Side-chain substitutions in an antibody Fv against a bacterial antibiotic biosynthesis monooxygenase

The target monooxygenase: MRHDAPLTEREDTARPAPGGPHAFTVEFRLKPGCAEAFMDLLTPVLDAMRHEPTFINAVLHRDPEDANRFMLYETWADLQDVIEVQIGRPYRQAFWDRLPDLLAEPRRIGTWQPMRSDFAFFSAW

The starting Fv: VH: QVQLVQSGAEVKKPGASVKVSCKASGYNIGNHDVNWMRQAPGQGLEWMGWIFPFLNMTTYADKFQGRVTFTLDTSISTAYMELSRLRSDDTAVYYCARLFGVMNPGAYWGQGTLVTVSS VL: DVVMTQSPLSLPVTLGQPASISCRSSQSIKNYDGLDALHWYLQKPGQSPQLLIYLASNRYSGVPDRFSGSGSGTDFTLKISRVEAEDVGVYYCMQGRHLPFTFGQGTKLEIK

The two are predicted to dock like this:
Amino acid sequence: MRHDAPLTEREDTARPAPGGPHAFTVEFRLKPGCAEAFMDLLTPVLDAMRHEPTFINAVLHRDPEDANRFMLYETWADLQDVIEVQIGRPYRQAFWDRLPDLLAEPRRIGTWQPMRSDFAFFSAW
Amino acid sequence: QVQLVQSGAEVKKPGASVKVSCKASGYNIGNHDVNWMRQAPGQGLEWMGWIFPFLNMTTYADKFQGRVTFTLDTSISTAYMELSRLRSDDTAVYYCARLFGVMNPGAYWGQGTLVTVSS
Amino acid sequence: DVVMTQSPLSLPVTLGQPASISCRSSQSIKNYDGLDALHWYLQKPGQSPQLLIYLASNRYSGVPDRFSGSGSGTDFTLKISRVEAEDVGVYYCMQGRHLPFTFGQGTKLEIK
């Protein structure tokens, strides 16, 4: 959506379909000693998914107070594409297979529809 | 083998609630979509919404918003649909289904549950 | 909501003859990858719907090759090259692109 049209460009006759852009907040709470394995499995996924036609952005966060806690913010252009295509990508399978063994508890996921997006350039990451 | 087995037929009075169960076998229900559809006698199929626990998503079709609740108990591999404030036009066969999957499609439907609402 | 319109709604056919069912969507149901999220189901009398064709043109496992699907964007067709007695039932198209997912009204296929 954002890459094609400004937010002020709207169609008068219909609301956007519910399957439009979606953001996910995914919290990972790892077992002690699992952060390196987690990153080794997640990094190839992040490196590949950034090239998907429906990918918009992602920001990986760590908890400054808990070395075993991470949060991934990610935005995709199309919910049905996430469900039908992205979850099943071969490059995700090692992560999906191993993740349950690394987690202290199930992922906590928030699902959001973007209403406004403002980003600034970061000079060092 | 993948299978969805639903609870048995129910007869309800207007104003009551009904809770239909859908037990999955042959896969991890927490990793896949559970869609709910209904079909009034002699009528077509109508999507009521879904729960997709892998993404922590629940969506209800607007027509049912406020009257329907989807829940999941992964420990017994069972999904539930509860419809409240029943009316006679809620008489239908209710289906659970897994419609999507990694290799699209995962087209697995329960056998259906007849819910009859009459005074 | 995306409206799915099937034609015809009633389809009497002589055994061994071809049949064709049209499905039209009120807007494009093409995914970003160019695939059409259009699926065809058959509901035989007294049964749950069963998948025949997915993503407009792919036959589901175990579906006989006399069934074929075609179309793109908003216009789709299911064809049966030679109708058999076991093909009796109601055929539905469904779009899986936009929430809420929606079905066509159904086409009742009967043997004359």

The site centers on a target helix bearing nonpolar Leu79, Ile83, Val85 and Ile87 alongside polar Gln80, Asp81 and Glu84. Asp78 precedes it, and nearby strands supply Phe24, Ile109 and Thr111. Antibody residues carry H: or L: for heavy or light chain, target residues have no prefix, and numbering is sequential along each chain. All structures and outcomes here are computed, not measured.

1. What does L:Y32V do in CDR-L1, where the tyrosine rests against Thr54, Ala77 and Asp78? It is predicted to improve binding, and this candidate becomes the parent, the design on which further substitutions are made. Valine meets Asp81 and Val85, while neighboring L:Asp33 trades its closeness to Asp81 for a salt bridge with Arg89. The smaller side chain may let the loop settle more comfortably against the helix.

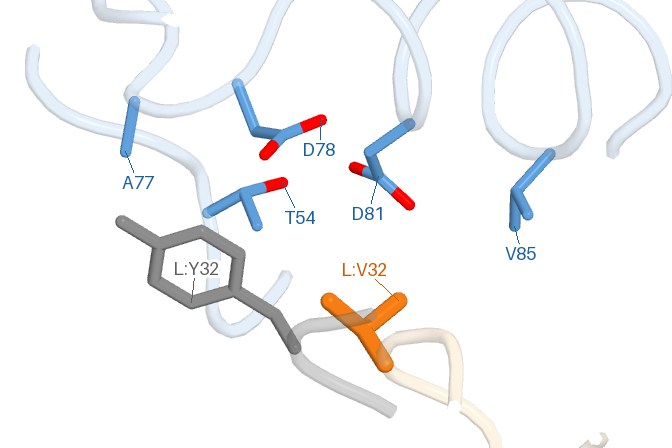
L:Y32V with Thr54, Ala77, Asp78, Asp81 and Val85, showing the old side chain in gray, the new in orange and target residues in blue. Each close-up shows one of several predicted models, with close polar atoms joined by dashes; some don't hold up in repeat predictions, and the text doesn't count them.

2. In CDR-L3, L:Arg97 forms a salt bridge with Asp78, so what follows from L:R97L? Predicted binding is far weaker, and the parent stays. No reliable bound arrangement emerges, plausibly because leucine offers the carboxylate no polar partner.

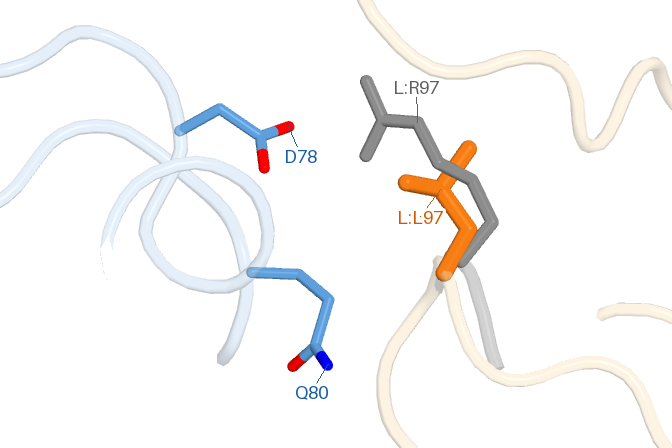
L:R97L overlaid on the parent's pose, with Asp78 and Gln80.

3. H:Leu55 touches Phe24, Ile83 and Ile87 and makes a backbone hydrogen bond to Thr111, H:Asn56 hydrogen-bonds to the Ile109 backbone, and H:Phe100 lies against Glu84. How does H:L55V/H:N56Y/H:F100W fare? Computed binding goes down sharply, and the candidate is dropped. Its placement is uncertain. Shortening one CDR-H2 side chain while enlarging the next may spoil the fit along the strands, but no substitution can be blamed individually.

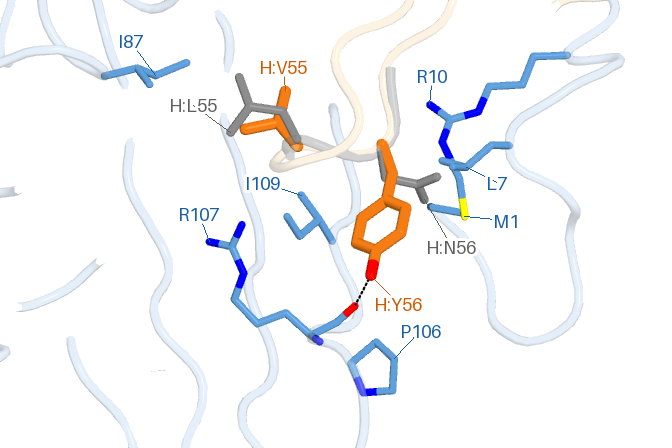
H:L55V/H:N56Y with target residues including Ile87, Arg107 and Ile109.

4. What about H:F52L/H:V102P/L:R97L, where the phenylalanine covers Ile83 and Ile87, the valine touches Ile87, and the arginine pairs with Asp78? This candidate is predicted to bind far worse and is set aside. It yields no dependable complex. L:R97L was very damaging alone, so we learn little about the other two substitutions.

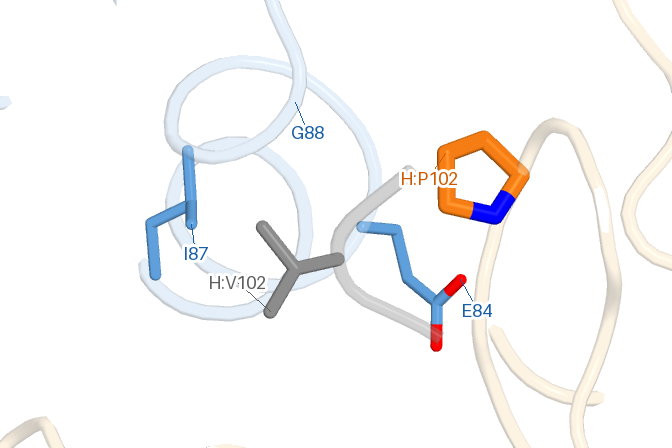
H:V102P overlaid on the parent's pose, with Glu84, Ile87 and Gly88.

5. H:Gly101 in CDR-H3 has no consistent contact with the target. What happens with H:G101L? The predicted effect is positive, giving a new parent. Leucine finds no consistent partner either, but H:Val102 now touches Glu84, while H:Leu55 leaves Phe24 and H:Asp62 loses a salt bridge with Arg15. These contacts do not clearly explain the gain; replacing a flexible glycine may steady the loop.

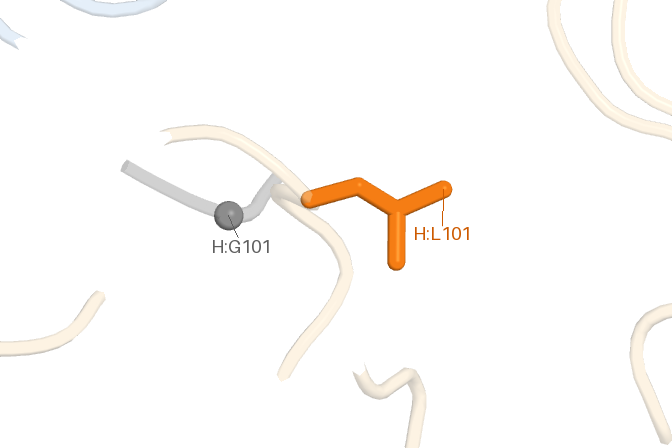
H:G101L, with no target residue near enough to draw.

6. In CDR-H2, H:Met57 lies against Leu79 and Thr111. How does H:M57L compare? Predicted binding is stronger, and the substitution is carried forward. The binder shifts, with leucine keeping both contacts and adding Ile83. Its compact, branched shape probably fills this largely nonpolar patch better than flexible methionine does.

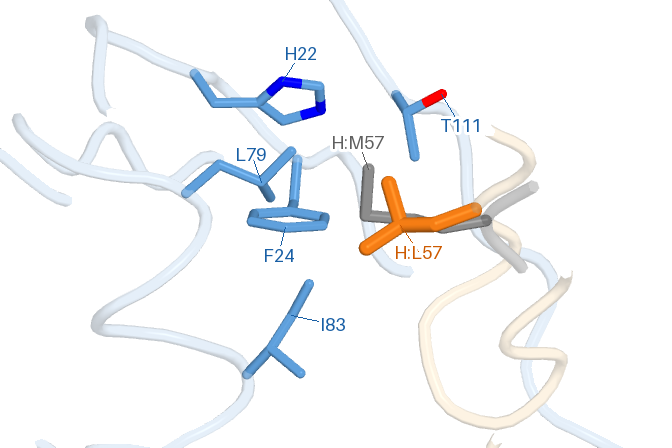
H:M57L with His22, Phe24, Leu79, Ile83 and Thr111.

7. What comes of H:M103E, at a CDR-H3 methionine that touches Ile87 and Trp96? It is predicted to impair binding, so methionine stays. Glutamate loses both partners and meets only Gly88, likely because a carboxylate is costly to hold against hydrophobic side chains.

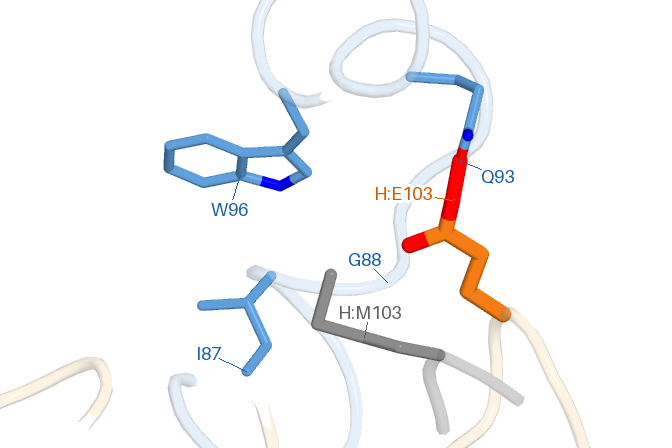
H:M103E with Ile87, Gly88, Gln93 and Trp96.

8. H:Leu101 now just grazes Glu84. Which way does H:L101Y move things? Computed binding goes down, and the parent keeps leucine. Tyrosine makes no lasting contact, so the interface offers little explanation; perhaps its ring suits the loop less well.

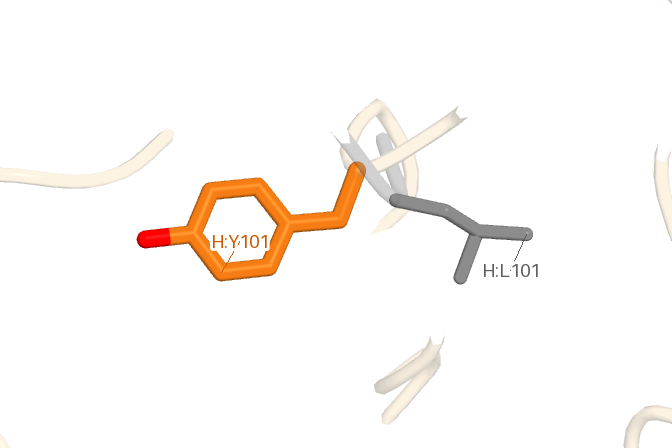
H:L101Y, with no target residue within drawing range.

9. H:F52H exchanges one ring for another where CDR-H2 presses on Ile83 and Ile87. What would you expect? The predicted effect is strongly negative, and phenylalanine is retained. Histidine only brushes the two isoleucines, suggesting that its smaller, more polar ring cannot cover this hydrophobic face.

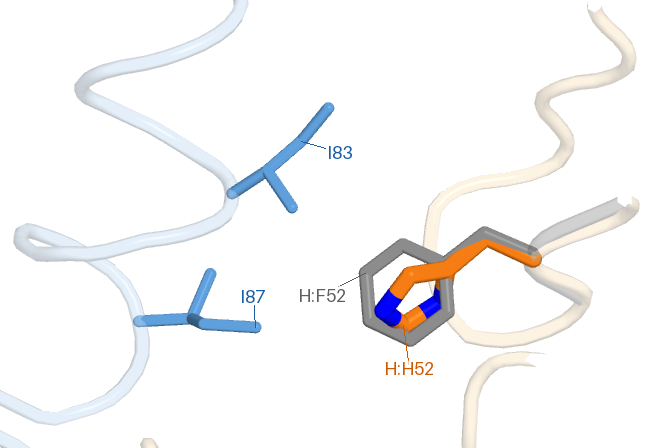
H:F52H with Ile83 and Ile87.

10. H:Leu55 currently contacts Phe24, Ile83 and Ile87, H:Phe100 contacts Ile83 and Glu84, and L:Arg97 pairs with Asp78. What does H:L55N/H:F100Y/L:R97H bring? Predicted binding is much weaker, leaving the parent in place. The candidate cannot be positioned with confidence. A polar amide in a hydrophobic patch and a shorter reach toward Asp78 are both possible causes, but neither is isolated.

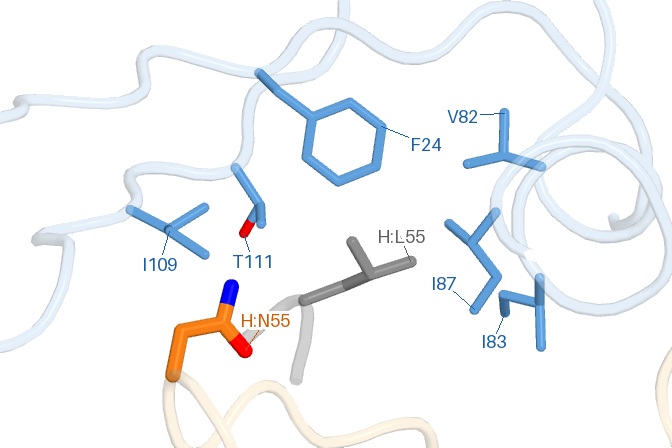
H:L55N overlaid on the parent's pose, with target residues including Phe24, Ile83 and Ile87.

11. With H:Leu57 sitting against Leu79, Ile83 and Thr111, what is the effect of H:L57P? It is predicted to impair binding severely and is not kept. There is no trustworthy complex to inspect, but proline has less reach and no backbone NH, so it may both vacate the patch and distort CDR-H2.

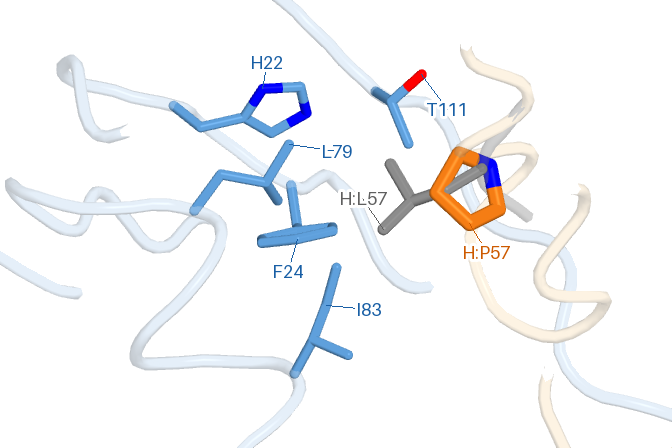
H:L57P overlaid on the parent's pose, with His22, Phe24, Leu79, Ile83 and Thr111.

12. H:Asn104 has no regular target partner, L:Val32 touches Pro53, Asp81 and Val85, and L:Leu99 touches Pro18. Where does H:N104D/L:V32Y/L:L99E land? Predicted binding is about the same, and the parent stands. Aspartate also lacks a partner, tyrosine meets Thr54, Asp78 and Asp81, and glutamate still reaches Pro18. Valine was preferred at L:32 earlier, so the accompanying substitutions or the altered parent may mask that difference.

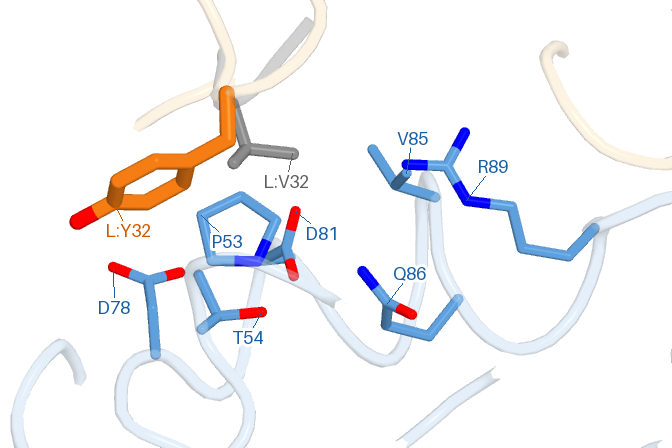
L:V32Y with target residues including Pro53, Thr54, Asp78, Asp81 and Val85.

13. H:Phe100 leans on Ile83 and Glu84, whereas H:Asp33 and L:Ala37 have no consistent target contacts. How does H:D33P/H:F100P/L:A37L turn out? Computed binding goes up, and all three substitutions enter the parent. H:Pro33 only skims Ile83 and H:Pro100 only skims Glu84, but L:Leu37 settles against Glu84. H:Leu101 gains Ile83, and the backbones of H:Val102 and H:Met103 hydrogen-bond to Glu84. Meanwhile H:Leu55 loses Ile83, H:Met103 loses Ile87, and L:Val32 loses Asp81. A reshaped CDR-H3 may account for the gain, though the credit belongs to the set.

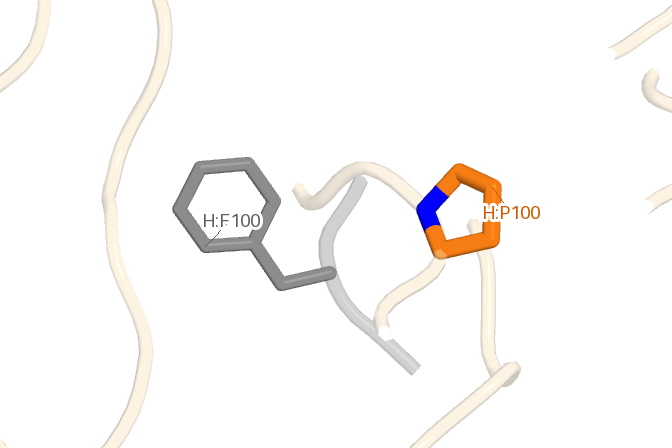
H:F100P with the earlier binder overlaid on the candidate's pose and no target residue near enough to draw.

14. L:Asp33 is once again near the like-charged Asp81. What results from L:D33E? Computed binding is essentially unchanged, and aspartate stays. The longer glutamate touches Val85 and forms a salt bridge with Arg89, but it lies near both Glu52 and Asp81, so attraction and repulsion may cancel.

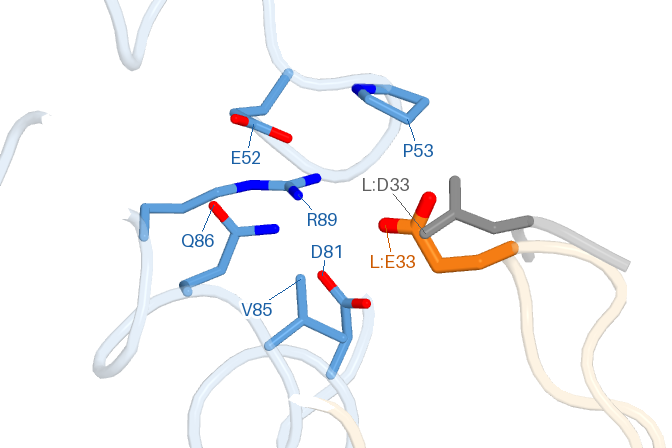
L:D33E with target residues including Glu52, Asp81, Val85 and Arg89.

15. How does L:R97Y play out at the salt bridge with Asp78? The predicted effect is roughly neutral, and the parent keeps arginine. Tyrosine hydrogen-bonds to Asp78 and rests against Pro18 and Gln80. Set beside the leucine result, this suggests that a hydrogen-bond donor with added packing can stand in for the positive charge.

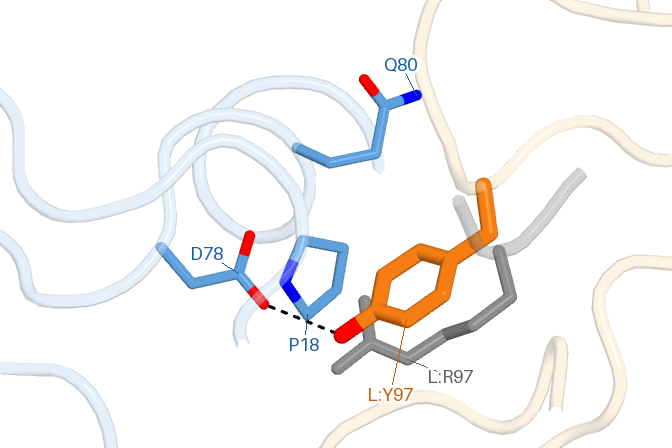
L:R97Y with Pro18, Asp78 and Gln80.

The best design overall is candidate 13, which carries H:D33P/H:M57L/H:F100P/H:G101L/L:Y32V/L:A37L. Its interface is modelled with confidence, and it is predicted to bind far better than the starting Fv.

Its sequence: VH: QVQLVQSGAEVKKPGASVKVSCKASGYNIGNHPVNWMRQAPGQGLEWMGWIFPFLNLTTYADKFQGRVTFTLDTSISTAYMELSRLRSDDTAVYYCARLPLVMNPGAYWGQGTLVTVSS VL: DVVMTQSPLSLPVTLGQPASISCRSSQSIKNVDGLDLLHWYLQKPGQSPQLLIYLASNRYSGVPDRFSGSGSGTDFTLKISRVEAEDVGVYYCMQGRHLPFTFGQGTKLEIK

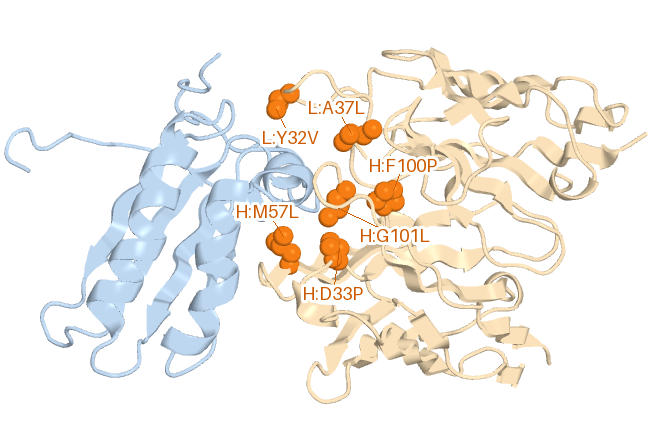
The whole final complex, with the target in pale blue, the binder in pale orange and side chains that differ from the start as orange spheres.

What, then, does this target want? The predictions favor hydrophobic cover from CDR-H2 over Leu79, Ile83 and Ile87, most clearly phenylalanine at H:52 and leucine at H:57. H:Trp50, H:Phe54 and H:Leu55 complete that cover, and H:Asn56 bonds to the Ile109 backbone, though none of these is varied alone. In CDR-H3 the predictions favor leucine at H:101, methionine over glutamate at H:103, and a backbone placed to hydrogen-bond with Glu84, as seen when the two prolines and L:Leu37 arrive together.

On the light chain they favor a long hydrogen-bond donor facing Asp78, either arginine or tyrosine at L:97, and, less firmly, valine at L:32. They argue against leucine at L:97, histidine at H:52, proline at H:57, tyrosine at H:101 and a negative charge at H:103.